# Reshaping a three-helix minibinder against shikimate dehydrogenase

A histidine sits in an exposed loop of the target, Bacillota shikimate dehydrogenase (NADP(+)), flanked by a lysine and a threonine. It can stack against a side chain and also hydrogen-bond, and the 83-residue starting minibinder used it for both. The enzyme catalyzes a step in the synthesis of aromatic amino acids.

All structures and outcomes here are computed: they give a prediction model's view of the interface, not a laboratory measurement.

Target sequence: MERRISGYTTLIGLLATPIKHTSSPKMHNEAFRYLGLDYAYLAFEVGNDGLEDAVKGLKAMQARGCNVSMPNKTVIHKYLDKLTPAAELAGAVNTVINDNGVLTGHITDGVGYMRSLSDAGFDVIGKKMTIVGAGGAATAICIQAALDGVAELSIFNQDDEFFARAEETVKKINEKTNCKAKLFRLEDKEALRAEIATSAIFTNGTGMGMKPYVGQTYIEKDMLRPDLIVSDVVYQPAKTRLLELAEEVGCPTINGLGMMLFQGAEAFKCWTGQEMPIEHMKEFLFGDK

Starting binder sequence: MDDELTEDQRYAVEQWLRSGGDAARDAAKAILREQSEEVLDEILDSASARFALGEFKSPDEFELYRELNNYAADLLEELQRRR

Predicted structure:
Amino acid sequence: MERRISGYTTLIGLLATPIKHTSSPKMHNEAFRYLGLDYAYLAFEVGNDGLEDAVKGLKAMQARGCNVSMPNKTVIHKYLDKLTPAAELAGAVNTVINDNGVLTGHITDGVGYMRSLSDAGFDVIGKKMTIVGAGGAATAICIQAALDGVAELSIFNQDDEFFARAEETVKKINEKTNCKAKLFRLEDKEALRAEIATSAIFTNGTGMGMKPYVGQTYIEKDMLRPDLIVSDVVYQPAKTRLLELAEEVGCPTINGLGMMLFQGAEAFKCWTGQEMPIEHMKEFLFGDK
Amino acid sequence: MDDELTEDQRYAVEQWLRSGGDAARDAAKAILREQSEEVLDEILDSASARFALGEFKSPDEFELYRELNNYAADLLEELQRRR
């Protein structure tokens, strides 16, 4: 018999806009059901304007916590009591934990990414990573990779309005970790080729390769080699043009499905103290779809 | 019984997401109004993956995706109410 909502049921919220087709409620609620945990995960249509009220409301209602997504990840820290080191460095929060009225902000995108690599058998600790992007996912990956012991990060971003964020990320990494980070303009294709050539892994940390950019990539085939791990944060489509090229060359590849699952699993552990049932969740989310 | 957009229809919707011009919006909206629940649900699933990734090049790009999502969601809701 399915668990029923009652006065004992613990609330986890999602604060984002838009939310109607988000996959997070499906993921967390199935994990709660499978483990017999009396929790419910609900998505709330909240943008920046309503964010303070929503956070105060969840606190007043004694919710266990929430997830945070666009457009709130870089704003919500204003309404929290403390941040984990990863969230502080990343300047973004996707997970809030409410410990008896003390609200802690955390970011699980980066640790979820790193966990997806280790789950696939890829070891990048002590090695060099080249990554494209300066958005939220790319920043979280860079921060967590540096914290975990990646030795060098070569970060490429277009000369756009977010280039200054990439500069700040590099500065934070070099000041606060043992990782050596460098920033490059993505338009410098010779630099991109050179940095990939000495890297253990290349990561697309952008939406390049998903709509409306299906079939496109920043990477030329001759930048790839069979001993390079090629990683893409995109998971829809499951095989981007980047990953197609990588497979043609014989590279080990990984898409963003693992990162999506493991960022959720890390948040789930923060709220419940339990590991998400990973093999069940892979089958539930990806198995016959 | 076609449960996906044609190449021309997909191109028209993608022009909304890239430009946001009134002509692109009008053309895309006309296409979306004719689609089945299955096609609208698929469009919304694709948009949801984009929002989960959170990788937008600008606030304007985010708003174009949000606008498309909201329009498609309203259409789907209306179709579901009629069932």
């Amino acid at each position: 018999m399915e668990r029923r909502i009652s006065g004992y049921t613990t609330l986890i919220g999602l604060l984002a806009t838009p939310i109607k087709h988000t996959s997070s409620p499906k993921m967390h609620n199935e994990a709660f059901r499978y483990l017999g945990l009396d929790y419910a995960y609900l998505a709330f249509e909240v943008g920046n304007d309503g964010l303070e009220d929503a956070v105060k409301g969840l606190k007043a209602m004694q919710a266990r916590g929430c997830n945070v997504s666009m457009p709130n990840k870089t704003v919500i820290h204003k309404y929290l009591d403390k941040l984990t080191p990863a969230a502080e460095l990343a300047g973004a929060v996707n997970t809030v934990i409410n410990d008896n009225g003390v609200l802690t902000g955390h970011i699980t995108d980066g640790v979820g990414y790193m966990r997806s690599l280790s789950d696939a058998g890829f070891d990048v600790i002590g090695k060099k990573m080249t990554i494209v992007g300066a958005g939220g996912a790319a920043t979280a990956i860079c921060i967590q990779a540096a914290l975990d012991g990646v030795a060098e990060l070569s970060i490429f971003n277009q000369d756009d309005e977010f280039f200054a964020r990439a500069e700040e990320t590099v500065k934070k990494i070099n000041e606060k970790t043992n990782c050596k980070a460098k920033l490059f303009r993505l338009e410098d294709k010779e630099a991109l080729r050179a940095e990939i050539a000495t890297s253990a892994i290349f990561t697309n940390g952008t939406g390049m390769g998903m709509k409306p950019y299906v079939g496109q990539t920043y990477i030329e085939k001759d930048m790839l080699r069979p001993d390079l791990i090629v990683s893409d944060v995109v998971y829809q489509p499951a095989k981007t043009r980047l990953l197609e090229l990588a497979e043609e060359v014989g590279c080990p590849t990984i898409n963003g499905l693992g990162m999506m699952l493991f960022q959720g699993a890390e948040a789930f552990k923060c709220w419940t103290g339990q590991e998400m049932p990973i093999e069940h969740m892979k089958e539930f989310l990806f198995g016959d779809k | 019984m076609d449960d996906e957009l044609t190449e021309d229809q997909r191109y028209a919707v993608e022009q909304w997401l890239r430009s946001g011009g009134d002509a692109a919006r009008d053309a895309a909206k006309a296409i979306l109004r004719e689609q089945s629940e299955e096609v609208l649900d698929e469009i919304l699933d694709s948009a949801s993956a984009r929002f989960a990734l959170g990788e937008f090049k600008s606030p304007d790009e985010f708003e174009l995706y949000r606008e498309l999502n909201n329009y498609a969601a309203d259409l789907l809701e209306e179709l579901q109410r009629r069932r």

The histidine is the target's His21. In the starting model, binder Asp41 hydrogen-bonded to it and Leu44 lay against it. Nearby, binder Phe62 covered the target's Met70 and Pro71. Each mutant below was compared with the reference, the best design up to that point.

## Arginine 50 to valine, glutamate 77 to glutamine

In the starting design, Arg50 on helix 3 rested against the target's Met210, and Glu77 on helix 4 formed a salt bridge with the target's Lys20. The double mutant was predicted to bind more weakly, so the reference stayed. Val50 kept Met210, but Gln77 had no steady contact. Neutral glutamine cannot form a salt bridge, which may have contributed, though the two mutations were not separated.

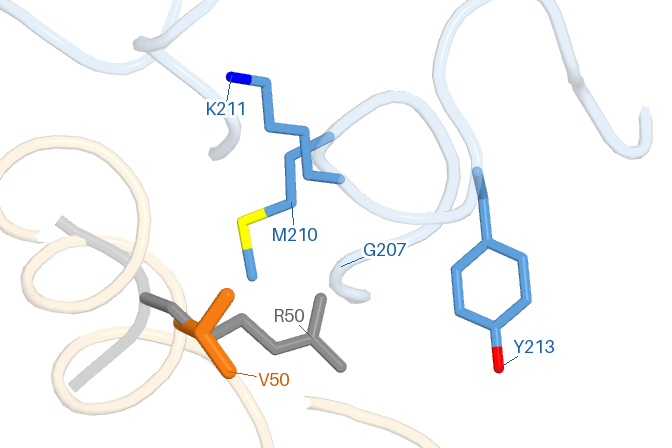
Close-up of arginine 50 to valine near the target's Gly207, Met210, Lys211 and Tyr213, with the old side chain gray, the new one orange and target residues blue. Throughout, dashed lines are the polar contacts of just the one model drawn; the discussion ignores those that don't recur across predictions.

## Phenylalanine 51 to tyrosine

Phe51, on helix 3, lay against the target's Pro18. Predicted affinity decreased with this mutation, and the reference was kept. Tyr51 still met Pro18, and new hydrogen bonds even joined the binder's backbone to the target's Gly136. Binder Ser48 and Ala49, however, lost their contacts with the target's His21 and Tyr235. The added polar hydroxyl may suit this greasy spot poorly, but the contacts do not settle it.

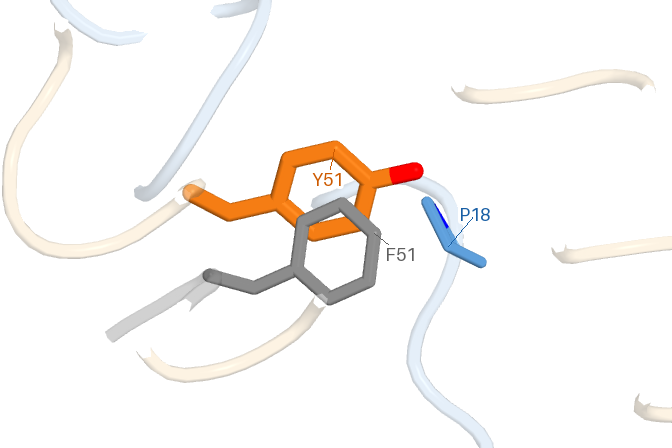
Close-up of phenylalanine 51 to tyrosine, with the target's Pro18.

## Alanine 49 to glutamine, phenylalanine 51 to isoleucine

Ala49, on helix 3, touched the target's Tyr235 and Gln236, while Phe51 again started against Pro18. The modelled interaction got stronger, and both mutations were carried into a new reference. Gln49 reached the target's Met210, Val234, Tyr235 and Gln236 and hydrogen-bonded to the backbone of the last two. Ile51 covered both Pro18 and Met70. Glutamine's longer, polar side chain probably explains the new contacts at 49, but the gain belongs to the pair.

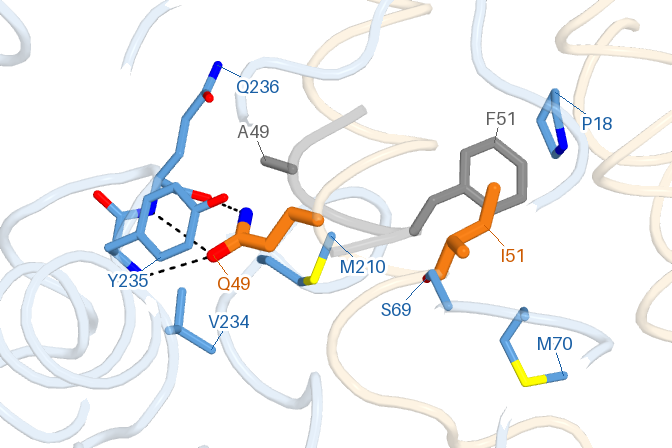
Close-up of alanine 49 to glutamine and phenylalanine 51 to isoleucine, with the target's Pro18, Ser69, Met70, Met210, Val234, Tyr235 and Gln236.

## Aspartate 41 to tyrosine, phenylalanine 62 to glutamate

Asp41 hydrogen-bonded to the target's His21 from helix 3. Phe62, on helix 4, covered the target's Met70 and Pro71. Together the mutations were predicted to be very harmful, and neither was kept. The model could not place the mutant reliably, so there are no new contacts to read. A charged glutamate facing Met70 and Pro71 is a plausible problem, but the tyrosine could equally be to blame.

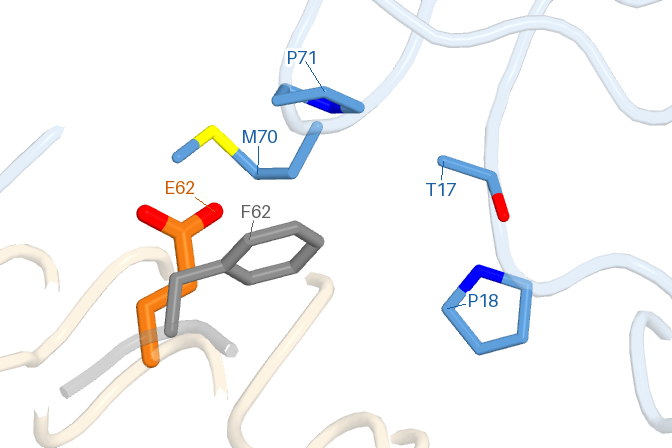
Close-up of phenylalanine 62 to glutamate, with the target's Thr17, Pro18, Met70 and Pro71.

## Aspartate 41 to glycine, arginine 66 to glutamate

Asp41 held the same hydrogen bond to the target's His21, and Arg66, on helix 4, lay along the target's Thr17 and Pro18. Predicted affinity was far lower, leaving the reference unchanged. Gly41 made no steady contact. Glu66 still met Thr17 and Pro18, and hydrogen-bonded to Thr17, but sat close to the target's Glu45. Repulsion between those like charges may have hurt; the loss at 41 is tangled up with it.

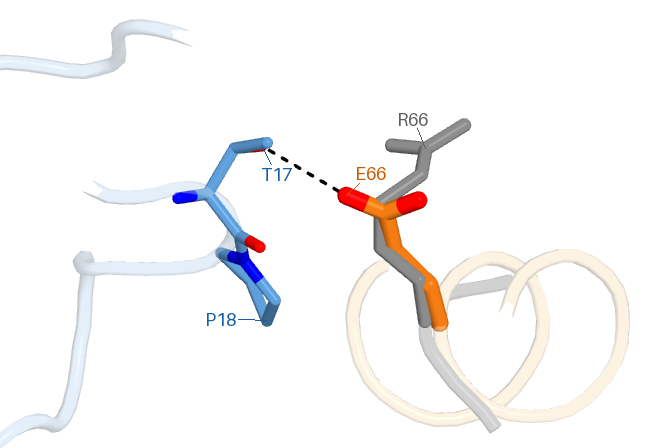
Close-up of arginine 66 to glutamate, with the target's Thr17 and Pro18.

## Arginine 10 to lysine, leucine 44 to aspartate

Arg10, on helix 1, had no steady contact with the target, whereas Leu44, on helix 3, rested against its His21. This mutant was predicted to bind much more weakly and was set aside. Its modelled position was too uncertain to yield contacts. Replacing a greasy leucine with a charged aspartate is the more drastic change, but the pair was not tested apart.

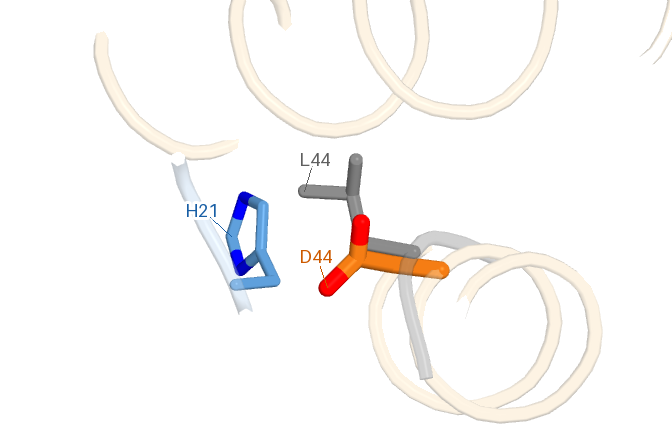
Close-up of leucine 44 to aspartate, with the target's His21.

## Glutamate 42 to tyrosine, isoleucine 51 to leucine, glutamate 55 to aspartate

On helix 3, Glu42 formed a salt bridge with the target's Lys211, and Ile51 covered Pro18 and Met70. In the following loop, Glu55 lay against the target's Thr206 and hydrogen-bonded to the backbone of Gly207. The modelled interaction became much weaker, and the reference stood. Tyr42 touched the target's Lys211 and Gln236, with a hydrogen bond from its own backbone to Gln236. Leu51 kept Pro18 but lost Met70, and Asp55 only grazed Phe162 and Gly207. Aspartate's shorter side chain may explain the loss at 55, though no single mutation can be blamed for the result.

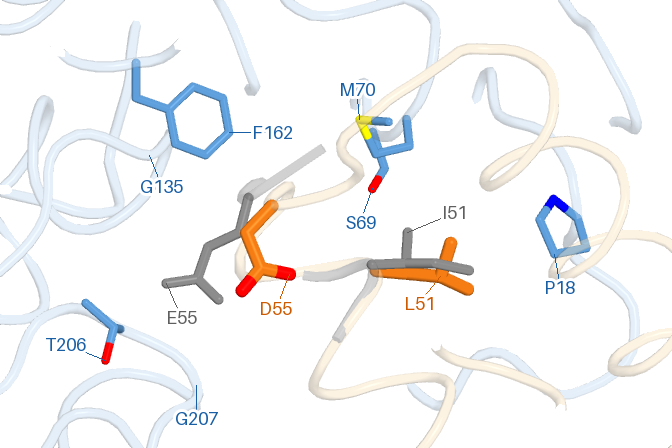
Close-up of isoleucine 51 to leucine and glutamate 55 to aspartate, with the target's Pro18, Ser69, Met70, Gly135, Phe162, Thr206 and Gly207.

## Glutamate 14 to arginine

Glu14, on helix 1, rested against the target's Pro212. Reversing its charge was predicted to be harmless, with affinity about the same, and the reference was not replaced. Arg14 made the same contact. Proline has no charge, so either long side chain could plausibly serve.

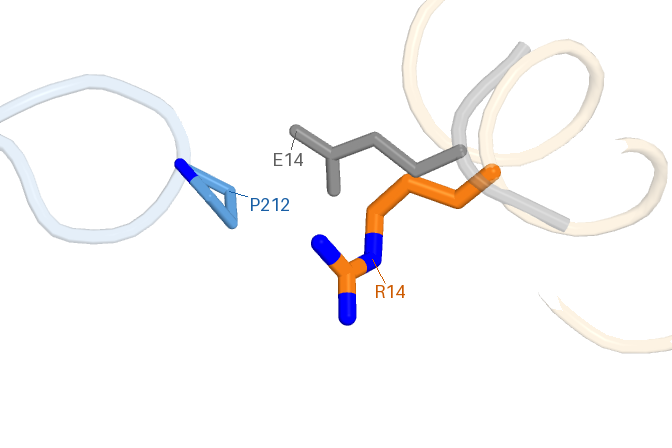
Close-up of glutamate 14 to arginine, with the target's Pro212.

## Glutamate 14 to methionine, arginine 66 to histidine

Glu14 again started against the target's Pro212, and Arg66 against Thr17 and Pro18. The pair was predicted to be strongly harmful and went no further. Met14 had no steady contact. His66 hydrogen-bonded to the target's Thr17 and still met Pro18, while binder Asn69 lost its own contact with Pro18. Histidine is shorter than arginine and may cover this loop less well, but the share of each mutation is unknown.

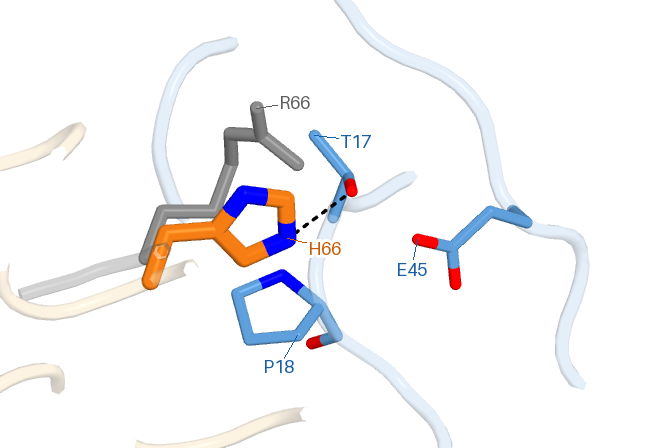
Close-up of arginine 66 to histidine, with the target's Thr17, Pro18 and Glu45.

## Alanine 73 to leucine

Ala73, on helix 4, sat against the target's Lys20. This single mutation sharply lowered predicted affinity, and alanine was retained. Leu73 still touched Lys20, but the neighboring salt bridge from binder Asp74 to that lysine vanished, as did Glu55's hydrogen bond to the target's Gly207. The bulkier leucine may have crowded the helix away from its earlier position.

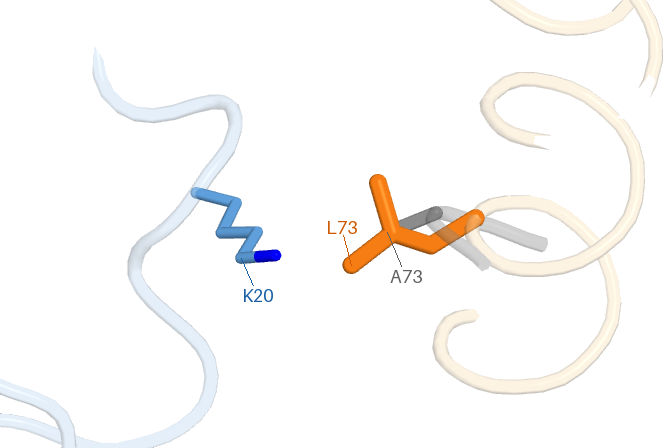
Close-up of alanine 73 to leucine, with the target's Lys20.

## Arginine 66 to tryptophan, asparagine 70 to glutamine

Arg66 lay along the target's Thr17 and Pro18, while Asn70, one position further along helix 4, made only slight contact with Pro18 and Glu45. Predicted affinity fell steeply, so neither mutation was adopted. The model gave no dependable placement for the mutant. Tryptophan lacks arginine's positive charge, which may matter near the target's Glu45, but the glutamine cannot be excluded as a cause.

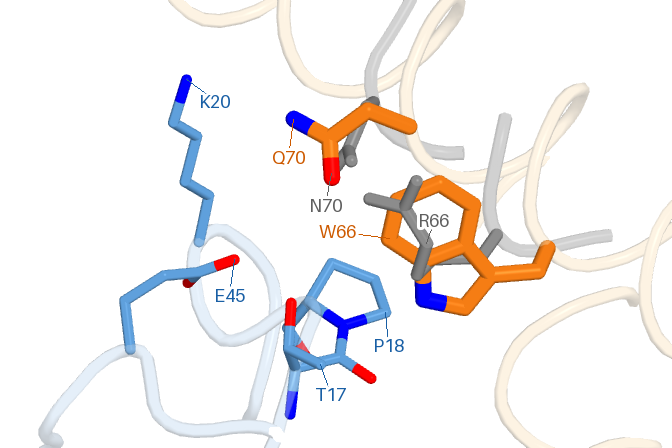
Close-up of arginine 66 to tryptophan and asparagine 70 to glutamine, with the target's Thr17, Pro18, Lys20 and Glu45.

## Lysine 57 to proline

Lys57, in the loop before helix 4, lay against the target's Glu161 and Phe162. The mutant was predicted to bind more weakly, and lysine stayed in the reference. Pro57 kept Glu161 but lost Phe162. Proline is shorter and has no positive charge to set beside Glu161, a likely disadvantage here.

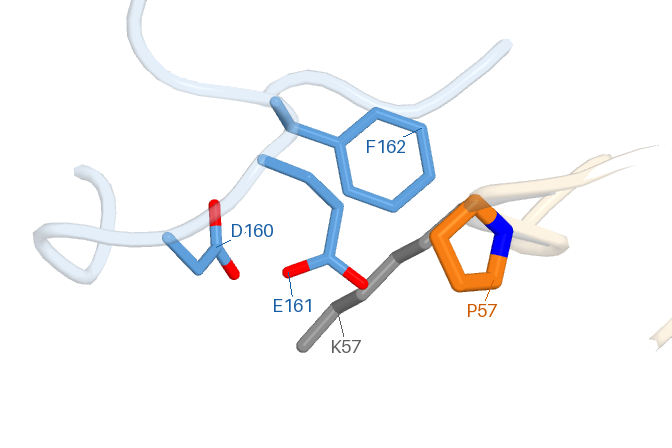
Close-up of lysine 57 to proline, with the target's Asp160, Glu161 and Phe162.

## Isoleucine 51 to valine

Ile51 bridged the target's Pro18 and Met70. With valine, the modelled interaction got weaker, and the reference remained as it was. Val51 held Met70 but gave up Pro18. Valine is one carbon smaller, which probably left it unable to cover both.

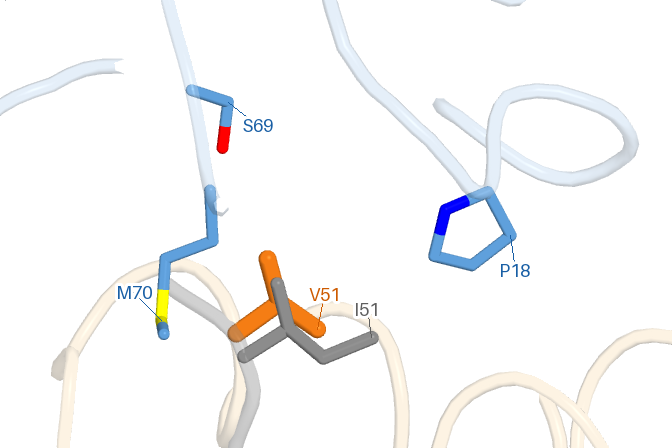
Close-up of isoleucine 51 to valine, with the target's Pro18, Ser69 and Met70.

## Asparagine 69 to tyrosine

Asn69, on helix 4, touched only the target's Pro18. Predicted affinity increased with this single mutation, and Tyr69 entered the new reference. It lay against both Pro18 and His21 and hydrogen-bonded to the backbone of His21. A large aromatic ring with a polar hydroxyl likely suits a site offering both a greasy surface and a hydrogen-bonding partner.

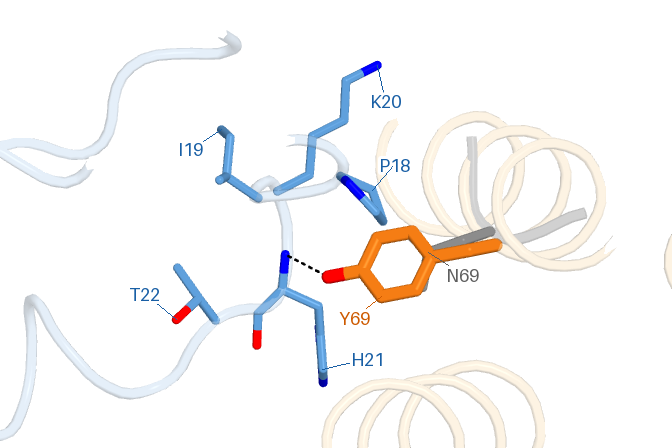
Close-up of asparagine 69 to tyrosine, with the target's Pro18, Ile19, Lys20, His21 and Thr22.

## Glutamate 14 to aspartate, leucine 44 to valine, isoleucine 51 to leucine

Glu14 rested against the target's Pro212, Leu44 against His21, and Ile51 against Pro18 and Met70. The triple mutant was predicted to bind far more weakly, and the reference was unchanged. Asp14 lost its contact, Val44 kept His21, and Leu51 kept only Pro18. Hydrogen bonds from binder Asp41 and Asp45 to His21 also disappeared. Poorer packing by the smaller valine and the reshaped leucine is possible, but the blame cannot be divided.

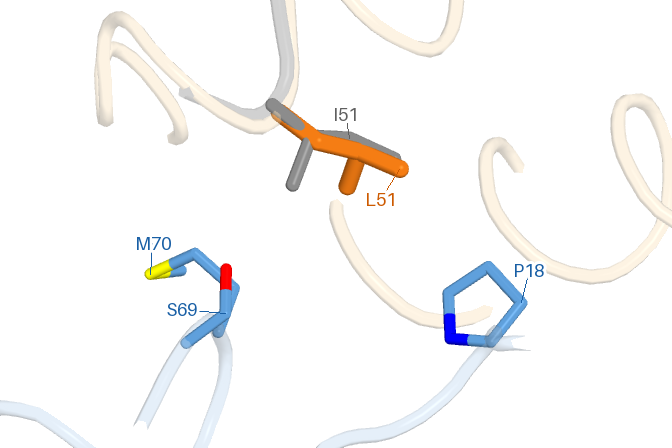
Close-up of isoleucine 51 to leucine, with the target's Pro18, Ser69 and Met70.

## Arginine 10 to glutamine, glutamate 42 to aspartate, serine 48 to glutamate

Arg10 had no steady contact. In this reference, Glu42 only brushed the target's Lys211 and Gln236, and Ser48, also on helix 3, only brushed His21. The triple mutant was predicted to bind more tightly, and all three mutations were carried forward. Gln10 still made no steady contact, and Asp42 grazed only Gln236. Glu48 lay against the target's Thr22, which its longer side chain may help it reach, but the gain cannot be assigned to one mutation.

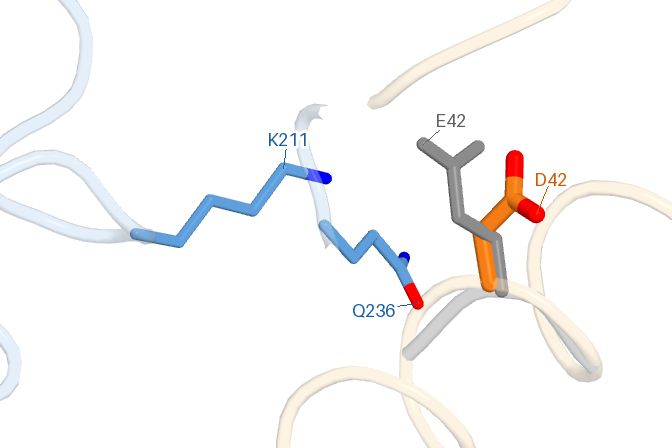
Close-up of glutamate 42 to aspartate, with the target's Lys211 and Gln236.

## The final design

This last mutant was the best design overall, with predicted affinity far higher than the starting design's. It differed at positions 10, 42, 48, 49, 51 and 69, and its modelled interface was confident.

Final binder sequence: MDDELTEDQQYAVEQWLRSGGDAARDAAKAILREQSEEVLDDILDSAEQRIALGEFKSPDEFELYRELYNYAADLLEELQRRR

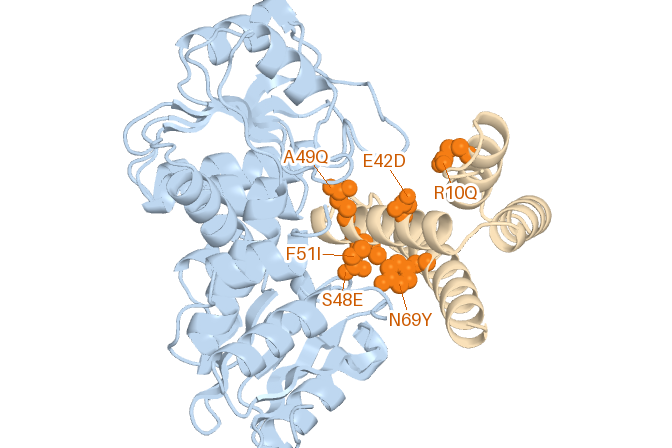
The whole final complex, with the target pale blue, the binder pale orange and the side chains that differ from the start shown as orange spheres.

## What this target wants from a binder

The predictions favored a greasy center with polar contacts around it. At binder position 51, facing the target's Pro18 and Met70, they favored isoleucine: valine alone was worse, tyrosine did worse than the original phenylalanine, and leucine appeared only in failing combinations. Phe62 covered the same patch, and a charge there is best avoided, though that was tested only alongside another mutation.

Around the target's His21, tyrosine at 69 had the clearest support, because it was tested alone. Asp41, Asp45 and Leu44 completed that contact; changes at 41 and 44 came only in harmful groups. At 49, a long polar glutamine suited the target's Tyr235 and Gln236, though it arrived together with isoleucine 51.

On helix 4, a small alanine at 73 was favored beside the target's Lys20, with acidic Asp74 next to it. Arginine at 66 looked preferable near Thr17, Pro18 and Glu45: glutamate, histidine and tryptophan all coincided with large losses, each with a partner mutation. In the loop, lysine was favored over proline at 57, and Glu55 seemed worth keeping. Position 14 tolerated a charge reversal, so it appears to be a freer site, although methionine and aspartate there were seen only in failing groups.